Mutating a nanobody against a Bro-N domain-containing protein

The starting design is a 126-residue nanobody modelled against a Bro-N domain-containing protein from the Bacillus cereus group, possibly just one domain of it. All structures and binding outcomes here come from computational prediction rather than measurement.

Target sequence: MEKLQVFNHSEFGLLRVIQLDGQEMFDLENAAWSLGYTKVAKGRMYLRKDRINKVIQKADISVVVRDGQPYITEDGLYEFIFEAGTDKSK

Starting design: QVQLQESGGGLVQAGGSLRLSCAASGNIRRIAEYGWYRQAPGKERELVASISSDGSTNYADSVKGRFTISRDNAKNTVYLQMNSLKPEDTAVYYCAANLFVSRRDRDDSAGSWLYWGQGTQVTVSS

A model of the two together, with the target as the first chain:
């Protein structure tokens, strides 16, 4: 059914990709880690879920859940890349 | 916009049961996870239970085996069945929702949730 692949982005590292109805879908959890949507709390790194939620809401991104993992389209991934770069420019 | 409305709270004797409901309305099709939080006087909000869009559930250790979270997609309602209630379960219970789920990263802080209800009081007398 869905084939799990790994995409090696030159700047952000390994991204998990699946095929869903002939369209590539990117693992959002994996992408968020790679793009730096993270924070440190109690000496551990966590996802910045507040930022992730805001990006999804702002860009009206469709998130598909499969086996407990969130996936987005390539267009959705570009929105996350854009927002990460905007924050990093500070 | 998403609105969450809790109901079903009240006064109950220890050992009793209550079922809380959380009705969701608005742009709810993108909600990936619902959660129940509670806040006792003088304490921080704590996660009680959560349920993701794929049906996966998670429970705080203090309520495992006594509480059950479930959802009815036709009614856009999330339930918390609370059995064998104890006085320490006394709190305001809040429904929460997110557009994102992460199995790997379980940050239970209240700031990690996008939408909140107004809360419903549960009081368990000894």

Numbering runs sequentially along each chain, not by an antibody scheme. The nanobody engages mainly through its CDR3 loop. Its F100 sits among target L28, L47, K49, I52, I56 and P70, its L99 lies against target I56 and Q57, and its D107 forms a salt bridge with target K39. From CDR1, R30 pairs with target D60, while D54 in CDR2 meets target V65 and G68. Each mutant is built on and compared with the reference, the best design so far.

1. Problem: What does L114D, late in CDR3, do to the starting design? Solution: The mutant ranks far worse. L114 rests against target N53, whereas with aspartate the nanobody cannot be placed reliably. Trading a nonpolar side chain for a short, charged one may remove useful packing, though there are no new contacts to inspect.

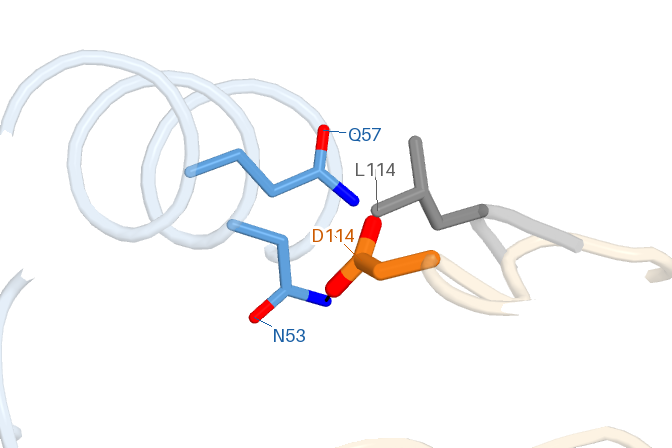
L114D near target N53 and Q57, with the old side chain gray, the new one orange and target residues blue. Each close-up shows one of several predicted models, with close polar atoms joined by dashes; the description keeps to bonds found in a majority of the models.

2. Problem: How does R104H, in the middle of CDR3, compare? Solution: It ranks about level with the reference and is not kept. Arginine lies against target E29 and hydrogen-bonds to it through the backbone. Histidine also hydrogen-bonds to E29, so one polar contact seems to stand in for another.

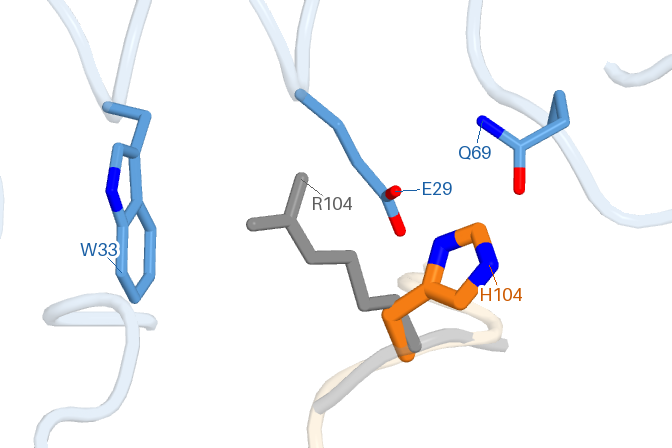
R104H with target E29, W33 and Q69.

3. Problem: What follows from N98S at the start of CDR3? Solution: This mutant scores above the reference and replaces it. Both asparagine and serine hydrogen-bond to N53 on a target helix. The smaller serine may make that bond with less crowding, but the contacts alone do not explain the gain.

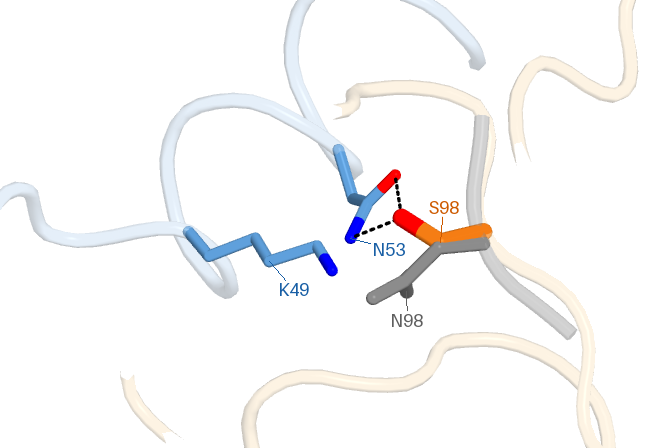
N98S beside target K49 and N53.

4. Problem: How does the CDR3 mutation G111S fare? Solution: The ranking hardly moves, and glycine stays. G111 only grazes target D50, and serine only grazes target K39 and D50. The added hydroxyl apparently finds little to do at this edge of the interface.

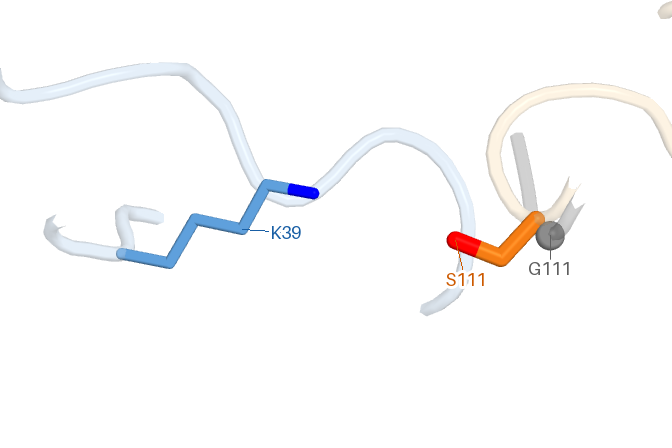
G111S near target K39.

5. Problem: Where does R104N, which removes a CDR3 charge, rank? Solution: It scores about the same and is set aside. In the current reference, R104 forms salt bridges with target D27 and E29 but also lies near the positive target R16. Asparagine has only a backbone hydrogen bond to E29. Losing attraction and repulsion together may roughly cancel out.

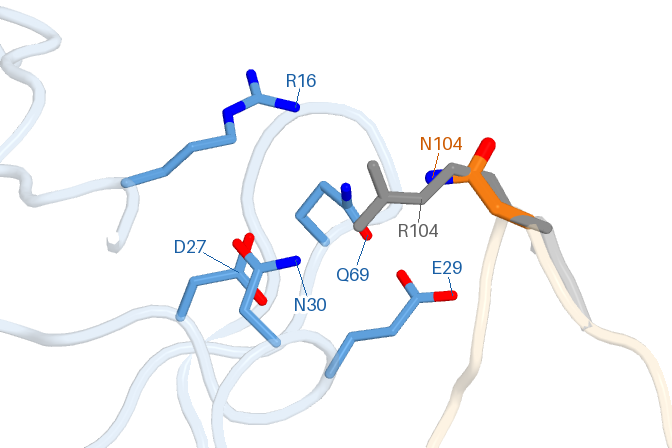
R104N with target R16, D27 and E29.

6. Problem: What happens when L99D, D105Y and D107Y are combined in CDR3? Solution: The mutant underperforms badly in silico. In the reference, L99 lies on target I56 and Q57, D105 touches target L47, and D107 pairs with target K39. The mutant has no dependable placement. A charge beside a nonpolar patch and a lost salt bridge are both plausible costs, but the mutations cannot be judged separately.

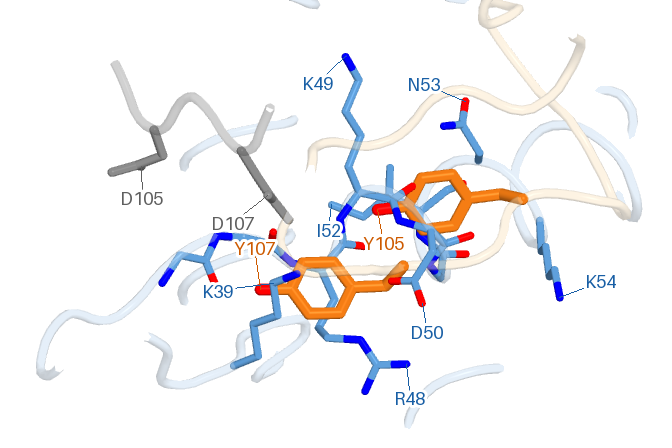
D105Y and D107Y, overlaid on the reference pose, near target K39, Y46 and L47.

7. Problem: How does S56T in CDR2 fare with S102A and R104K in CDR3? Solution: Together they roughly tie with the reference, and none is kept. Binder position 56 skims target G68 either way. Alanine gives up serine's hydrogen bond to target E29, and lysine has a backbone bond to E29 in place of arginine's salt bridges. These side-chain contacts look dispensable, unless the mutations offset one another.

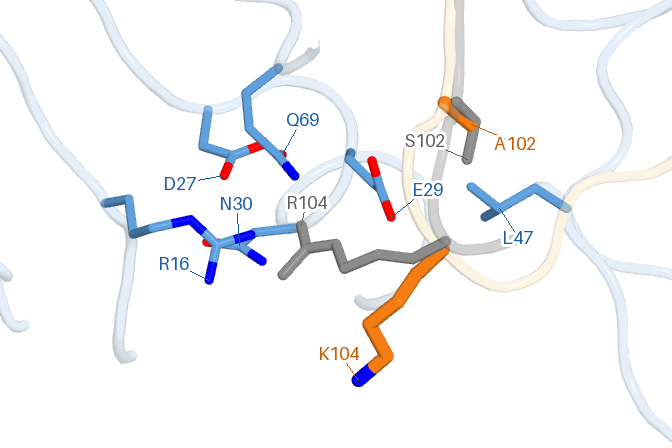
R104K and S102A near target D27, E29 and L47.

8. Problem: What is the effect of D107W alone in CDR3? Solution: It scores far below the reference. Aspartate forms a salt bridge with target K39, and with tryptophan no convincing complex emerges. This isolates position 107 as sensitive, probably because its negative charge suits the lysine, although the ring's bulk could also matter.

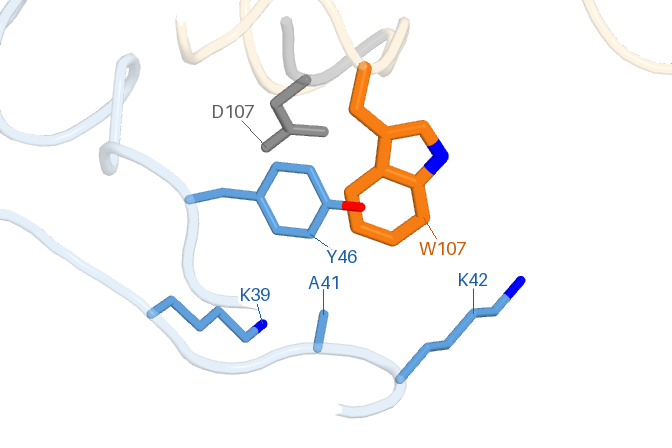
D107W with target K39, A41, K42 and Y46.

9. Problem: How does the design respond to S112R in CDR3? Solution: It ranks worse. Like serine, arginine lies against target K49 and makes a backbone hydrogen bond to target N53, but binder F100 loses its own backbone bond to N53. A long, positive side chain beside a lysine may unsettle the loop's fit.

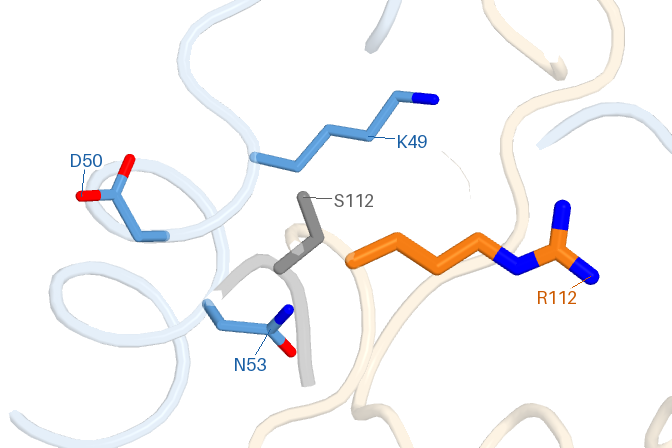
S112R beside target K49, D50 and N53.

10. Problem: What comes of R103K in CDR3? Solution: The two designs rank about equally, so arginine remains. Lysine preserves the backbone hydrogen bond to target E29 and the contact with target G68, and adds a bond to the backbone of target D67. Either long, basic residue seems to serve, and the extra bond brings no evident benefit.

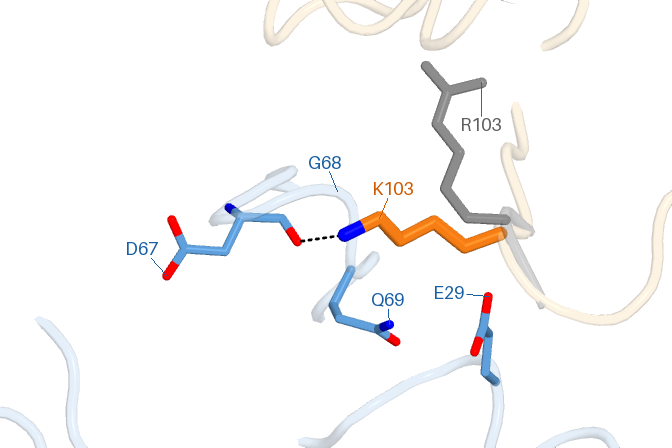
R103K with target E29, D67 and G68.

11. Problem: Where do F100Y, D107Y and G111S, all in CDR3, leave the design? Solution: It ranks far worse than the reference. Y100 stays in phenylalanine's pocket and hydrogen-bonds to target E29, but loses contact with target L47 and I56 and the backbone bond to target N53. Y107 lies against target K39, A41 and Y46 without the salt bridge, while S111 merely brushes target D50. Since G111S alone changes little, suspicion falls on the hydroxyl in a largely nonpolar pocket, the lost charge, or both.

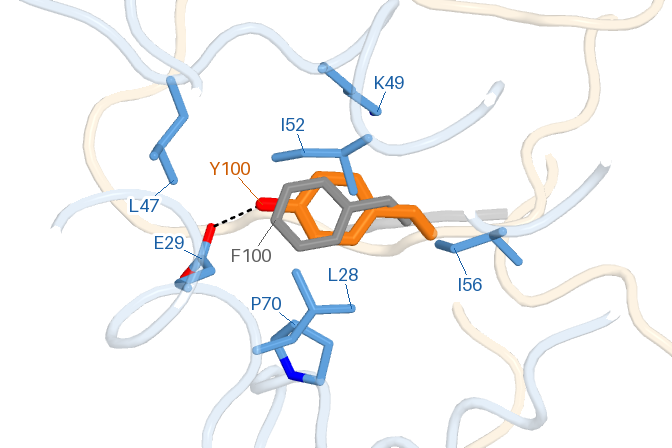
F100Y among target L28, E29, L47, K49, I52, I56 and P70.

12. Problem: How do the CDR3 mutations R104T, R106I and S112I perform together? Solution: The mutant falls far below the reference. No trustworthy pose is found, even though replacing R106 removes a positive charge near target K49. Position 104, which faces target D27 and E29, tolerates other substitutions. Branched isoleucine may crowd the spot where S112 meets target K49 and N53, but no mutation is isolated here.

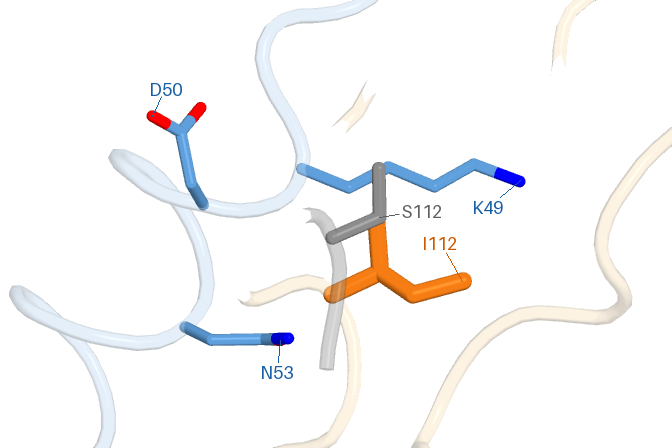
S112I near target K49, D50 and N53.

13. Problem: What results from S52L in CDR2 with L99Y and V101L in CDR3? Solution: In silico, the combination underperforms by a wide margin. In the reference, L99 fits against target I56 and Q57, V101 rests on target V65, and S52 just reaches that same valine. All three side chains grow, so crowding is a reasonable guess, but the mutant's placement is too uncertain to check it.

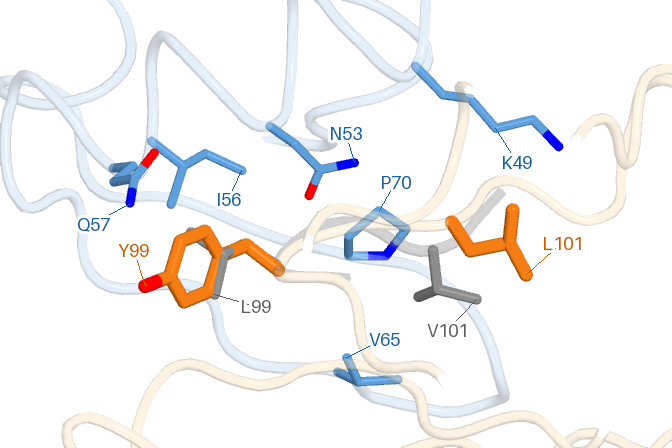
L99Y and V101L with target I56, Q57, V65 and P70.

14. Problem: How does S102Q in CDR3 rank? Solution: It comes out about even and is not adopted. Glutamine lies against target E29 and L47 without serine's hydrogen bond to E29, and binder R104 loses its salt bridge there. New packing, including binder V101 on target P70, may compensate, or those polar contacts may simply count for little.

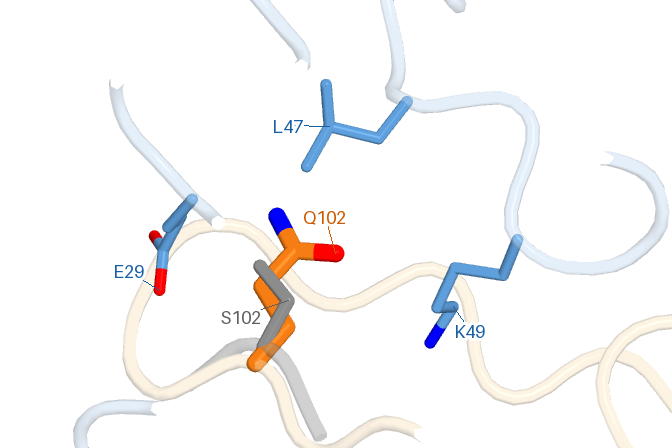
S102Q beside target E29, L47 and K49.

15. Problem: What does D105H do in CDR3? Solution: It outperforms the reference in silico and is carried forward with N98S. Aspartate touches only target L47, whereas histidine lies against target W33, Y46 and L47 and makes a backbone-to-backbone hydrogen bond with L47. Binder W113 also gains contact with target K49. A mostly neutral ring probably suits this aromatic, nonpolar patch better than a carboxylate does.

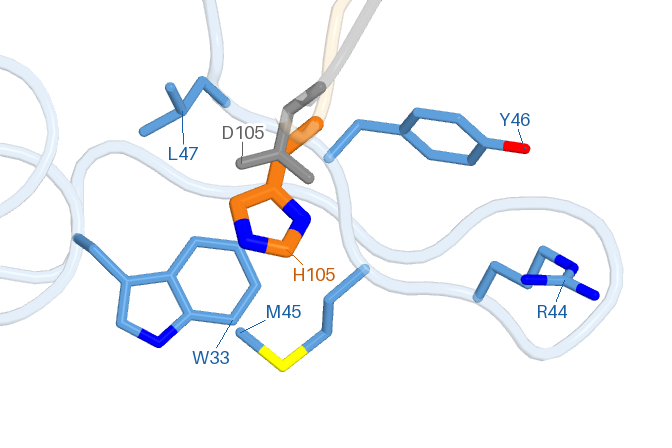
D105H with target W33, Y46 and L47.

16. Problem: How do S52G and S56R in CDR2 fare alongside L99F in CDR3? Solution: The mutant scores far below the reference. G52 makes no lasting target contact, R56 gains a salt bridge with target D67, and F99 retains leucine's contacts with target N53, I56 and Q57. These contacts do not explain so large a drop. Elsewhere, binder H105 loses its packing on target Y46, and binder W113 on target K49, hinting at a wider shift in fit.

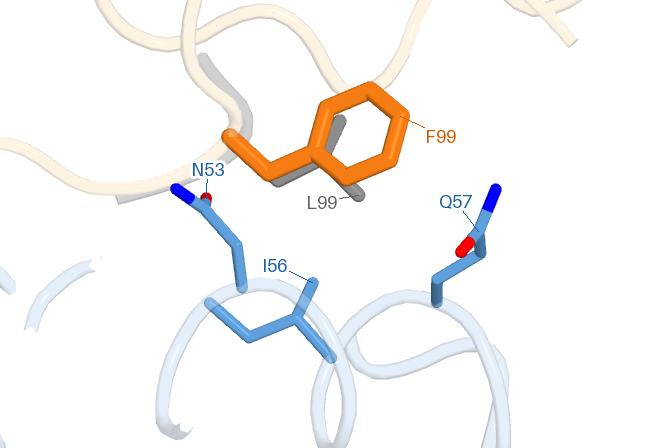
L99F near target N53, I56 and Q57.

17. Problem: What is the outcome of R30K in CDR1? Solution: The ranking is essentially unchanged, and the reference stands. Lysine keeps the salt bridge with target D60 and swaps arginine's contacts with target S62 for a hydrogen bond to the D60 backbone. The shared positive charge probably makes the two interchangeable.

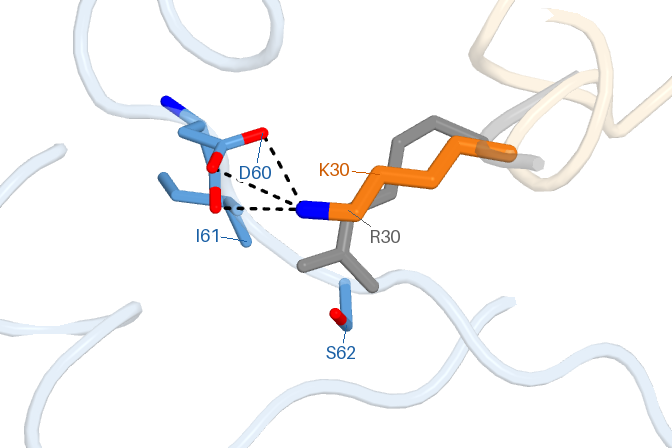
R30K with target D60, I61 and S62.

18. Problem: How does S109Y in CDR3 compare? Solution: It underperforms the reference in silico. Serine scarcely reaches target K39, and tyrosine finds no stable partner. Binder S102 and R104 gain contacts around target E29, but binder H105 loses its packing on target Y46 and its backbone bond with target L47. The large ring may therefore act indirectly, by reshaping the loop.

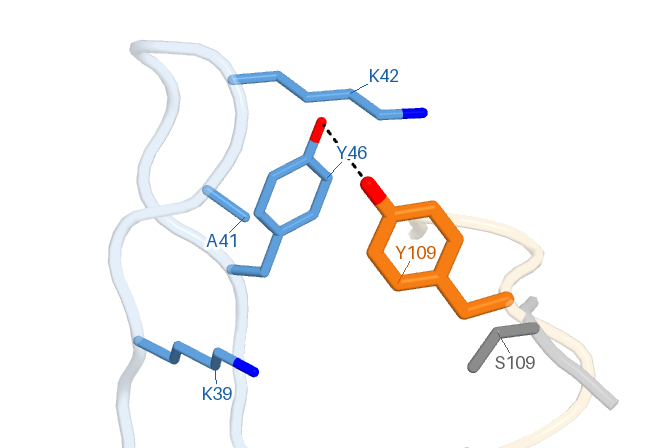
S109Y near target K39, A41, K42 and Y46.

19. Problem: What happens with R30K in CDR1, S56I in CDR2 and S112G in CDR3? Solution: This mutant ranks better and becomes the reference. K30 maintains the salt bridge with target D60. Binder I56 settles against target D67 and G68, which serine hardly reaches, and G112 gives up contact with target K49 while keeping its backbone bond to target N53. R30K alone is neutral, so added packing at 56 or extra room at 112 is the likelier cause, though neither is tested alone.

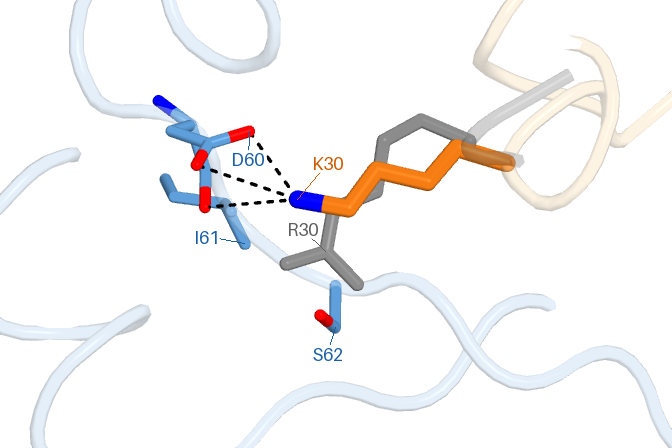
R30K beside target D60, I61 and S62.

The best design overall carries R30K, S56I, N98S, D105H and S112G. It ranks far better than the starting design, and its interface is predicted with confidence.

Final design: QVQLQESGGGLVQAGGSLRLSCAASGNIRKIAEYGWYRQAPGKERELVASISSDGITNYADSVKGRFTISRDNAKNTVYLQMNSLKPEDTAVYYCAASLFVSRRHRDDSAGGWLYWGQGTQVTVSS

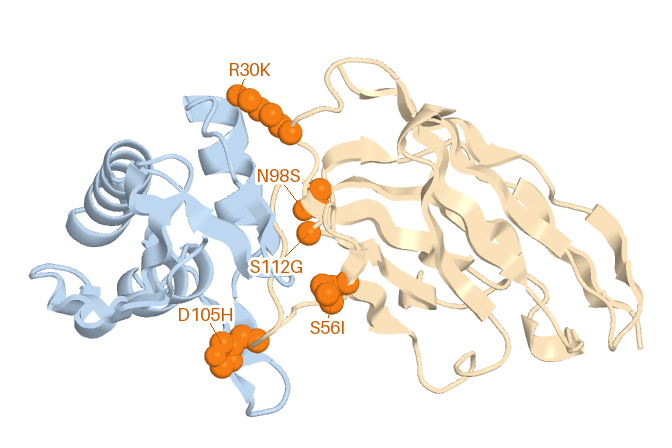
The whole final complex, with the target pale blue, the binder pale orange and side chains that differ from the start as orange spheres.

The predictions favor a binder whose CDR3 seats F100 in the nonpolar pocket around target L28, L47, I52 and I56, flanked by L99 and V101. Every mutant altering these three binder residues ranks far worse, though each carries other mutations too. Around this core, they favor serine at 98 bonding to target N53, histidine at 105 against target W33 and L47, and aspartate at 107 opposite target K39. A small residue at binder 112, with its backbone bonded to target N53, and isoleucine at binder 56, against target D67 and G68, also appear to suit.

There is more freedom at binder positions 30 and 103, which accept lysine or arginine, and at 102 and 104, which accept varied side chains near target E29. The predictions argue against aspartate in place of the binder's L114, aromatic rings at its positions 107 and 109, and bulky residues at 112. They also favor judging the whole loop, since a new salt bridge or hydrogen bond does not by itself bring a better ranking.